# Shaping a nanobody against UPF0102 protein CYA_0708

The target is UPF0102 protein CYA_0708, from Cyanophyceae.

Target sequence: MPKRTSLQNMGEAGEACVRQYLEEQGWQILAQQWRCRWGELDLVASRAGELIFVEVKTRSGQGWDQKGLLAVGIQKQQRLIRAAQAFLSQHPDLAELACRFDVALVEQRPGKEGVSYALADYLQGAFELWE

Starting nanobody, numbered sequentially along the chain: EVQLQASGGGFVQPGGSLRLSCAASGYDFDIGVMGWFRQAPGKEREFVSAINIGGGGTTYYADSVKGRFTISRDNSKNTVYLQMNSLRAEDTATYYCAPALFPGGRGFRGFAAYWGQGTQVTVSS

The two are predicted to dock like this:
Amino acid sequence: MPKRTSLQNMGEAGEACVRQYLEEQGWQILAQQWRCRWGELDLVASRAGELIFVEVKTRSGQGWDQKGLLAVGIQKQQRLIRAAQAFLSQHPDLAELACRFDVALVEQRPGKEGVSYALADYLQGAFELWE
Amino acid sequence: EVQLQASGGGFVQPGGSLRLSCAASGYDFDIGVMGWFRQAPGKEREFVSAINIGGGGTTYYADSVKGRFTISRDNSKNTVYLQMNSLRAEDTATYYCAPALFPGGRGFRGFAAYWGQGTQVTVSS
């Protein structure tokens, strides 16, 4: 059984943090770590006729330039878009919902029992550049 | 990184026809939605037509182009086509192809990650 790395544990904790945030905001989580041949969707959620694909970025320590932390490079965007299309092709009941991609930044912080995780920033519609 | 290349533009008189092509390498045309979009000078990019490759080939058209434009595909060549007939001056624009998501009442939206240079269509007397 392969041993999980500290980066894998941090990533999963960051996703759990975002999942909890989305559920508190009324989103229903439809998928987590959904994989296909073009990539992986961290979180997929729906709410009242909307569907979102959320990319979760988790880091430790403080960063002074958070604009770079929310950016998703062109190749990653293309993989996420292809993965979203694959997801929708397998879920025809969701195919006509309004869709968007969001990016969440989670910060790992020192805590009383080791570490804690907090949502540091959330960018709605991170890939929508044509309006 | 996927490359989408739109081509086939040109100058044409009103009432004329053009056929645009969108070729891709590294993009799998057996699933998803591919769309055509256009942008006239000083205006926002707008949806023109789309085809749902994985959903039986369902096609979609903006109201302004219905009956005049036809979208089609050739997955063996990784190519999507836009046949434009009965062209009008208001069709003058740069045309782009890109992957899209289904319209949840907001219309189709293309992604900037795929925007290339596009192909110019000019309809003038």

All structures and binding effects described here are predicted, not measured.

## The binder's loops beside target Gln85 and Ala95

Binder Val33 makes a backbone hydrogen bond to target Gln85, while binder Phe102 only grazes target Ala95, Glu96 and Leu97. How does V33I+F102G look for binding?

Promising: predicted binding improves, and this becomes the running best. Ile33 keeps the bond, and Gly102 just brushes Ala95. Shedding a bulky ring that contributes little may help, but the trial cannot separate the two edits.

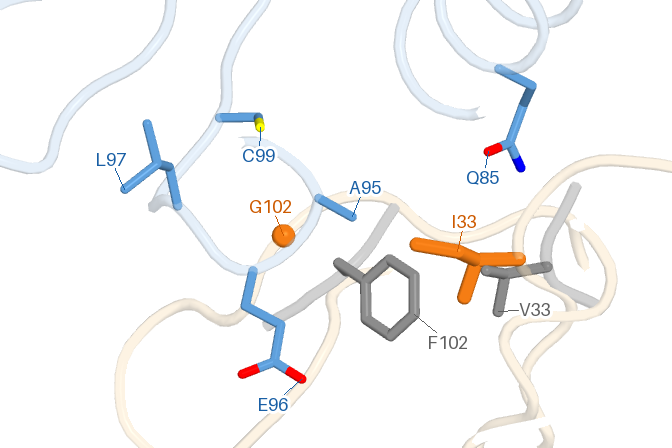
F102G and V33I, with old side chains gray, new ones orange, and target Gln85, Ala95, Glu96, Leu97 and Cys99 blue. The close-ups each come from a single predicted structure, whose polar contacts are dashed; a bond that most other predictions lack is treated as absent in the text.

Binder Ile33 bonds to target Gln85, and binder Gly110 pairs backbone to backbone with target Trp130. Gain, loss or no change from I33S+G110P?

A predicted loss, so the running best stands. Ser33 keeps its bond, but Pro110 pairs with target Leu129 instead, and binder Arg45 leaves Trp130. Proline has no backbone NH and restricts the chain, which may explain the altered pairing.

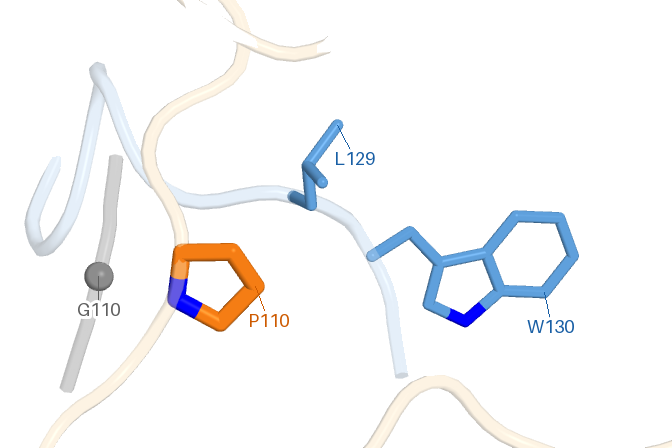
G110P beside target Leu129 and Trp130.

## The hydrophobic surface around target Ile81

Binder Arg109 bonds to the backbone of target Cys99 and lies against Leu129, Trp130 and Glu131. Binder Tyr114 bonds to the backbone of target Gln78 and rests on that residue and Ile81. In short, what is the expected effect of R109V+Y114V?

It is expected to diminish binding, and neither edit is kept. Of those contacts, Val109 retains only Leu129 and Val114 only Gln78. Valine's short, nonpolar side chain cannot replace either hydrogen bond, a plausible cost.

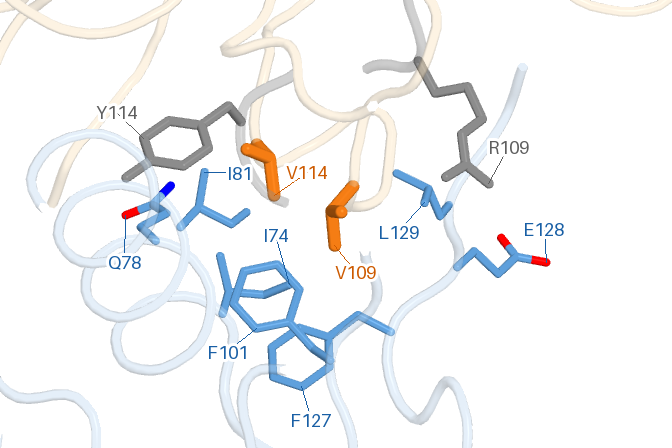
R109V and Y114V, with the old binder laid onto the new pose, near target Gln78, Ile81 and Leu129.

Binder Pro99 skims target Ile81 and Gln85, while binder Phe111 nestles among target Ile81, Phe101, Phe127 and Leu129. Does P99Y+F111R disrupt association with the target?

Yes, predicted association suffers severely, and the pair is dropped. No reliable binding arrangement emerges. Burying a charge among hydrophobic residues is probably costly, although the large tyrosine could also disturb the loop.

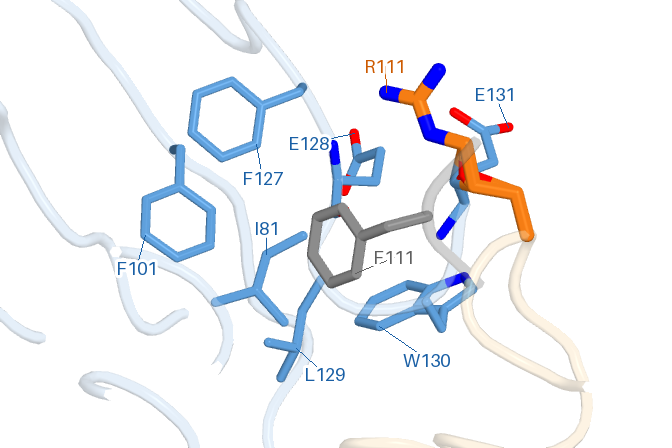
F111R with target Ile81, Phe101, Phe127 and Leu129.

## Along the target from Leu88 to Cys99

Binder Pro103 leans on target Glu96, and binder Tyr114 still holds target Gln78 and Ile81. How does binding look with P103S+Y114Q?

Encouraging: modelled binding improves, and both edits carry forward. Ser103 only brushes target residues 96 to 98, and Gln114 has no lasting contact. The binder shifts, however: its Gly32 bonds to target Ser89, and its Ile33 and Asn52 engage target Leu88. These gains may outweigh the contacts lost, including some with target Trp130 and Phe101.

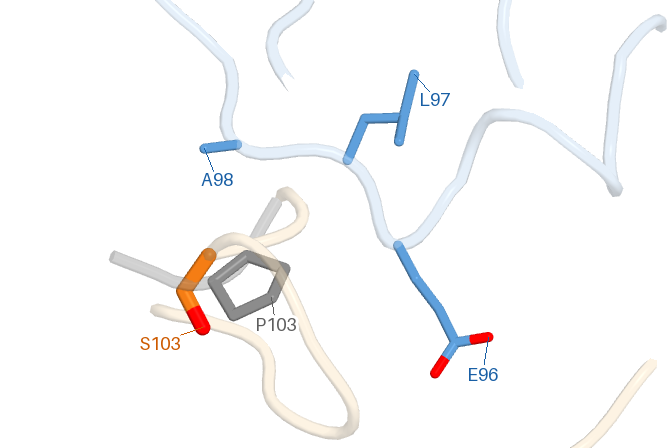
P103S beside target Glu96, Leu97 and Ala98.

Binder Ile53 makes no consistent contact, whereas binder Phe108 sits against target Ala95 and Glu96. Does I53T+F108Y bring a gain, a loss or no change?

A loss in computed binding, so it is set aside. Thr53 remains unengaged, and Tyr108 scarcely reaches the same partners. Binder Ile33 and Asn52 let go of target Leu88, suggesting that this edge of the interface loosens.

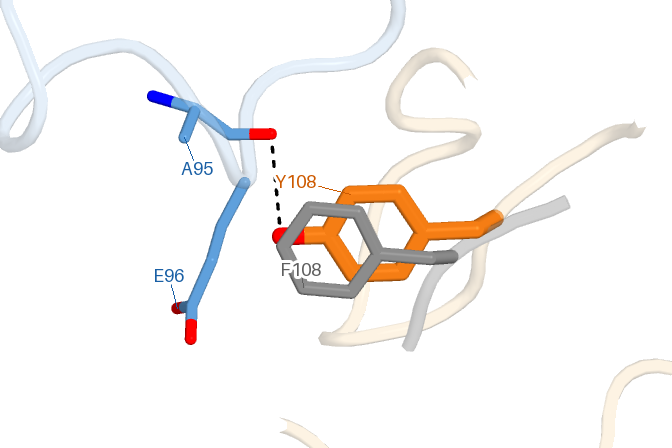
F108Y beside target Ala95 and Glu96.

Binder Ile33 touches target Gln85 and Leu88, and binder Gly102 now pairs with the backbones of target Ala95 and Cys99. Briefly, what should we expect from I33R+G102I?

Binding is expected to fall sharply, and the running best stays. The binder cannot be placed with confidence. A branched side chain at 102 may obstruct the close backbone approach, or arginine may sit poorly beside Leu88.

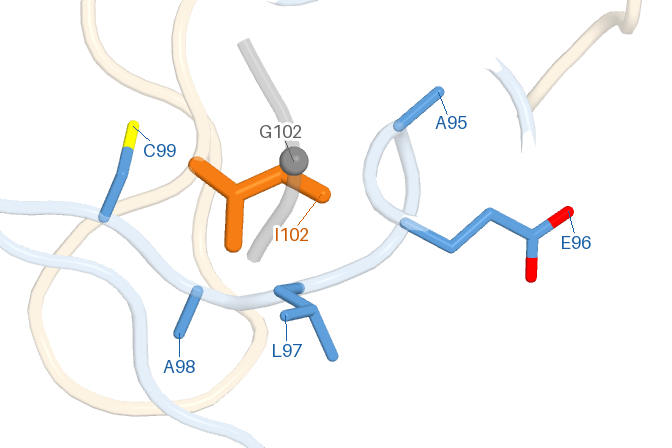
G102I along target Ala95 through Cys99.

Binder Phe108 rests on target Ala95 and Glu96, while binder Ala112 grazes target Trp130 and Glu131. Does F108Y+A112G disrupt association?

Yes, modelled association weakens, and the edits are discarded. Tyr108 keeps both contacts and adds a hydrogen bond to the Ala95 backbone, but Gly112 disengages and the binder again loses contacts with target Leu88. Both trials containing F108Y share that loss, which casts suspicion on tyrosine without isolating it.

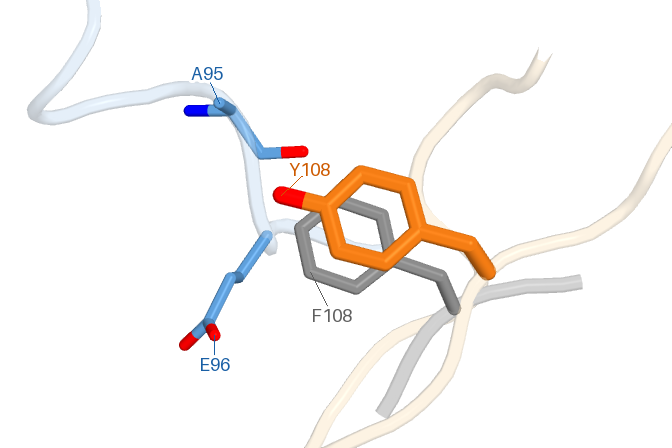
F108Y with target Ala95 and Glu96.

Binder Gly55 lightly touches target Ser89 and Pro92, and binder Gly102 bonds to target Ala95 and Cys99. What is the outlook for G55L+G102L?

Very poor: predicted binding deteriorates greatly, so neither edit stays. Leu55 merely brushes Pro92. Leu102 meets target Ala98 and keeps the Cys99 bond but loses the one to Ala95. The binder shifts, perhaps to accommodate the bulk, and its Asp28 loses a salt bridge with target Arg37.

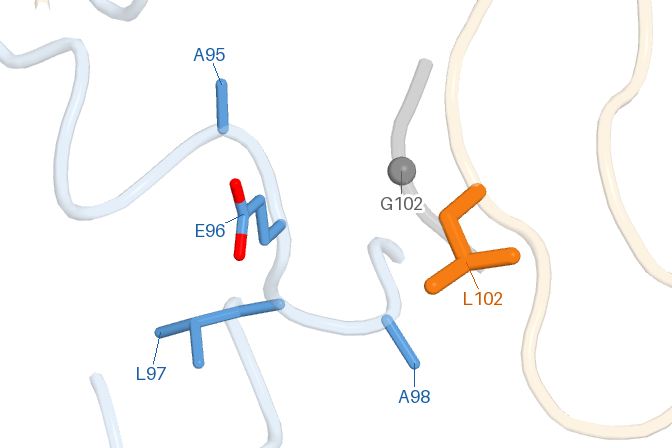
G102L along target Ala95 through Ala98.

Next to Gly102 and its backbone bonds, binder Leu101 fits against target Cys99, Phe101 and Leu129. Gain, loss or no change from L101V+G102F?

A large predicted loss, leaving the running best unchanged. There is no dependable structure to inspect. The starting design does dock with Phe102, so the ring alone need not prevent docking; shortening Leu101 may compound its cost by removing hydrophobic contact.

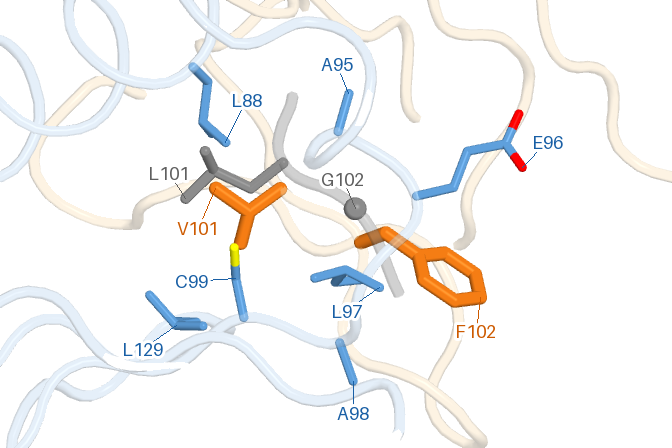
G102F and L101V near target Leu88, Ala95, Cys99 and Leu129.

Binder Ile33 contacts target Gln85 and Leu88, while binder Ser103 skims target Glu96, Leu97 and Ala98. What is the expected effect of I33V+S103P?

It is expected to diminish binding greatly and is not adopted. No trustworthy pose emerges, so contacts cannot explain why. Both residues occur in the starting design, suggesting that their effect depends on the surrounding sequence.

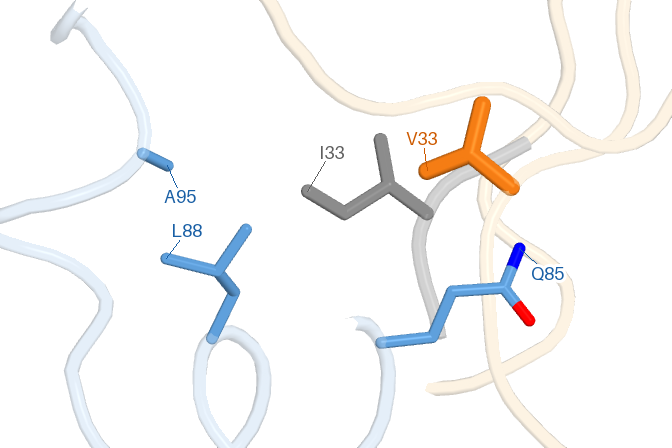
I33V beside target Gln85, Leu88 and Ala95.

## The target's C-terminal stretch and helix face

Binder Arg109 bonds to the target's Cys99 backbone and forms a salt bridge with its Glu131. Binder Gly56 and Gln114 have no stable partners. Does G56S+R109Q+Q114Y disrupt association?

No, association is predicted to strengthen, and all three edits join the running best. Ser56 stays unengaged. Gln109 keeps the Cys99 bond and lies against target Leu129 and Glu131, so the salt bridge appears dispensable. Tyr114 regains target Gln78 and Ile81, possibly offsetting contacts lost at target Leu88 and Ser89.

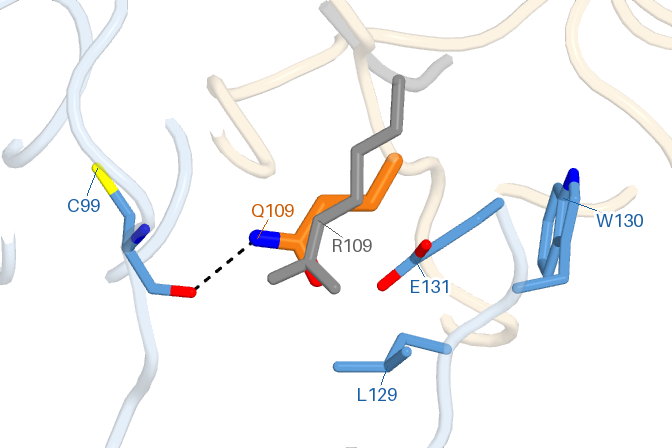
R109Q with target Cys99, Leu129, Trp130 and Glu131.

Binder Phe29 has no lasting target contact, binder Pro99 grazes target Ile81 and Gln85, and binder Gly102 pairs with target Cys99. How does F29G+P99G+G102D look?

Bleak: computed binding is far weaker, and the edits are rejected. The binder finds no reliable placement. Two new glycines may loosen its loops, while aspartate may crowd the backbone pairing.

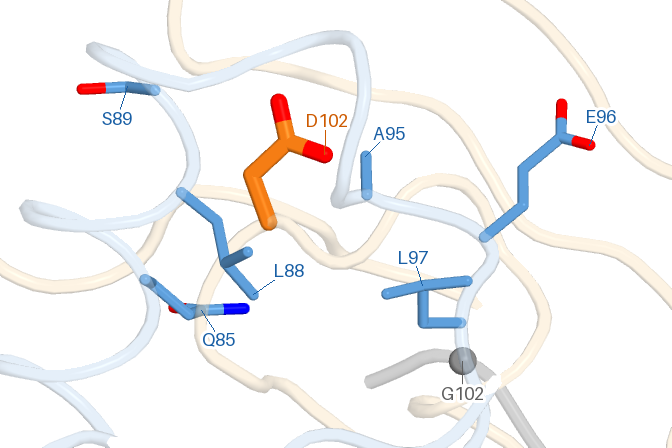
G102D, with the variant laid onto the earlier design's pose, near target Leu88, Ala95, Glu96 and Leu97.

Binder Asp30 forms a salt bridge with target Arg37, and binder Gly110 again pairs with the backbone of target Trp130. Gain, loss or no change from D30E+G110F?

Essentially no predicted change, so the running best is retained. Glu30 preserves the charge and the bridge, and Phe110 preserves the backbone bond. Those interactions seem to matter more here than side-chain size.

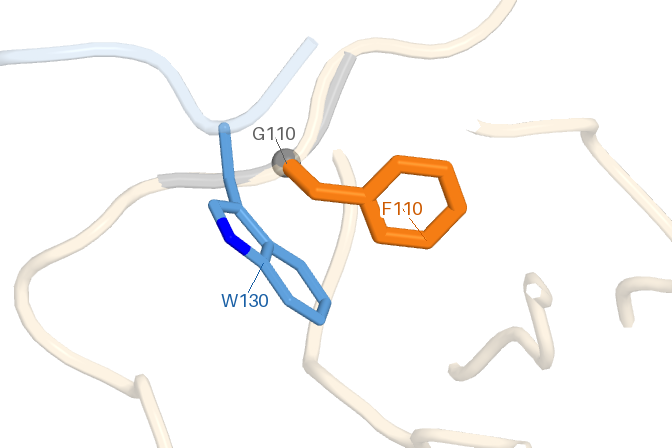
G110F beside target Trp130.

Binder Tyr27 lies against target Arg82 and bonds to target Gln85, while binder Gly110 holds target Trp130. What should Y27R+G110A do?

It is expected to enhance binding, and both edits are kept. Arg27 has no steady partner, Ala110 keeps the backbone bond, and binder Tyr114 gains contact with Arg82. Alanine may steady the loop, but the contacts do not clearly explain the gain.

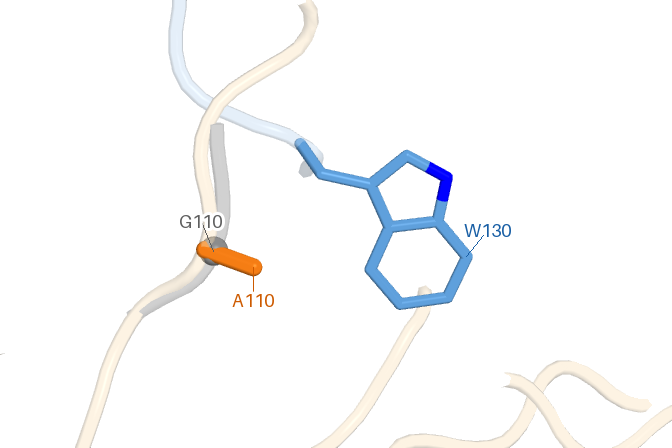
G110A beside target Trp130.

## The interface as a whole

The overall best design carries Y27R+V33I+G56S+F102G+P103S+R109Q+G110A. Its predicted binding is far better than the starting design's, and its interface is modelled with confidence.

Final sequence: EVQLQASGGGFVQPGGSLRLSCAASGRDFDIGIMGWFRQAPGKEREFVSAINIGGSGTTYYADSVKGRFTISRDNSKNTVYLQMNSLRAEDTATYYCAPALGSGGRGFQAFAAYWGQGTQVTVSS

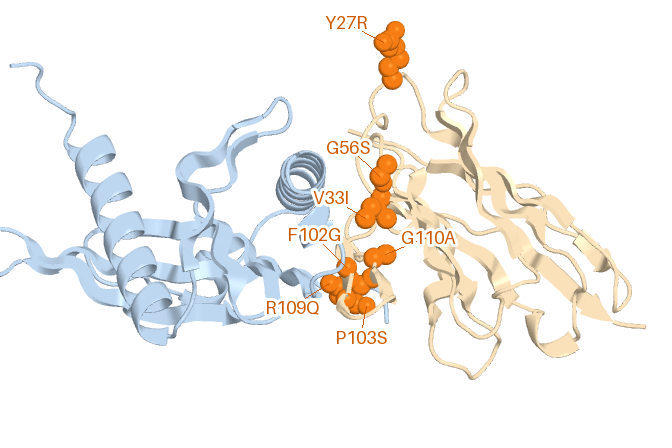
The final complex, with the target pale blue, the binder pale orange and side chains that differ from the start as orange spheres.

The predictions favor a hydrophobic center, with binder Leu101 against target Cys99 and Phe101, and binder Phe111 among target Ile81, Phe101, Phe127 and Leu129. The binder's framework residues Phe37, Gln39, Arg45, Tyr96 and Trp115 surround target Trp130. Backbone bonds join binder positions 102, 110 and 112 to target Cys99, Trp130 and Glu128, respectively.

On the binder, the favored choices are glycine at 102, alanine at 110, isoleucine at 33, an acid at 30 and a long hydrogen-bonding side chain at 109. Tyrosine at 114 suits the target's helix, although a shifted pose manages without it. Because the edits all come in combinations, the warnings are inferences: the predictions argue against bulk at 102, charge at 111, proline at 110, tyrosine at 108, a shorter side chain at 101 and replacing Pro99.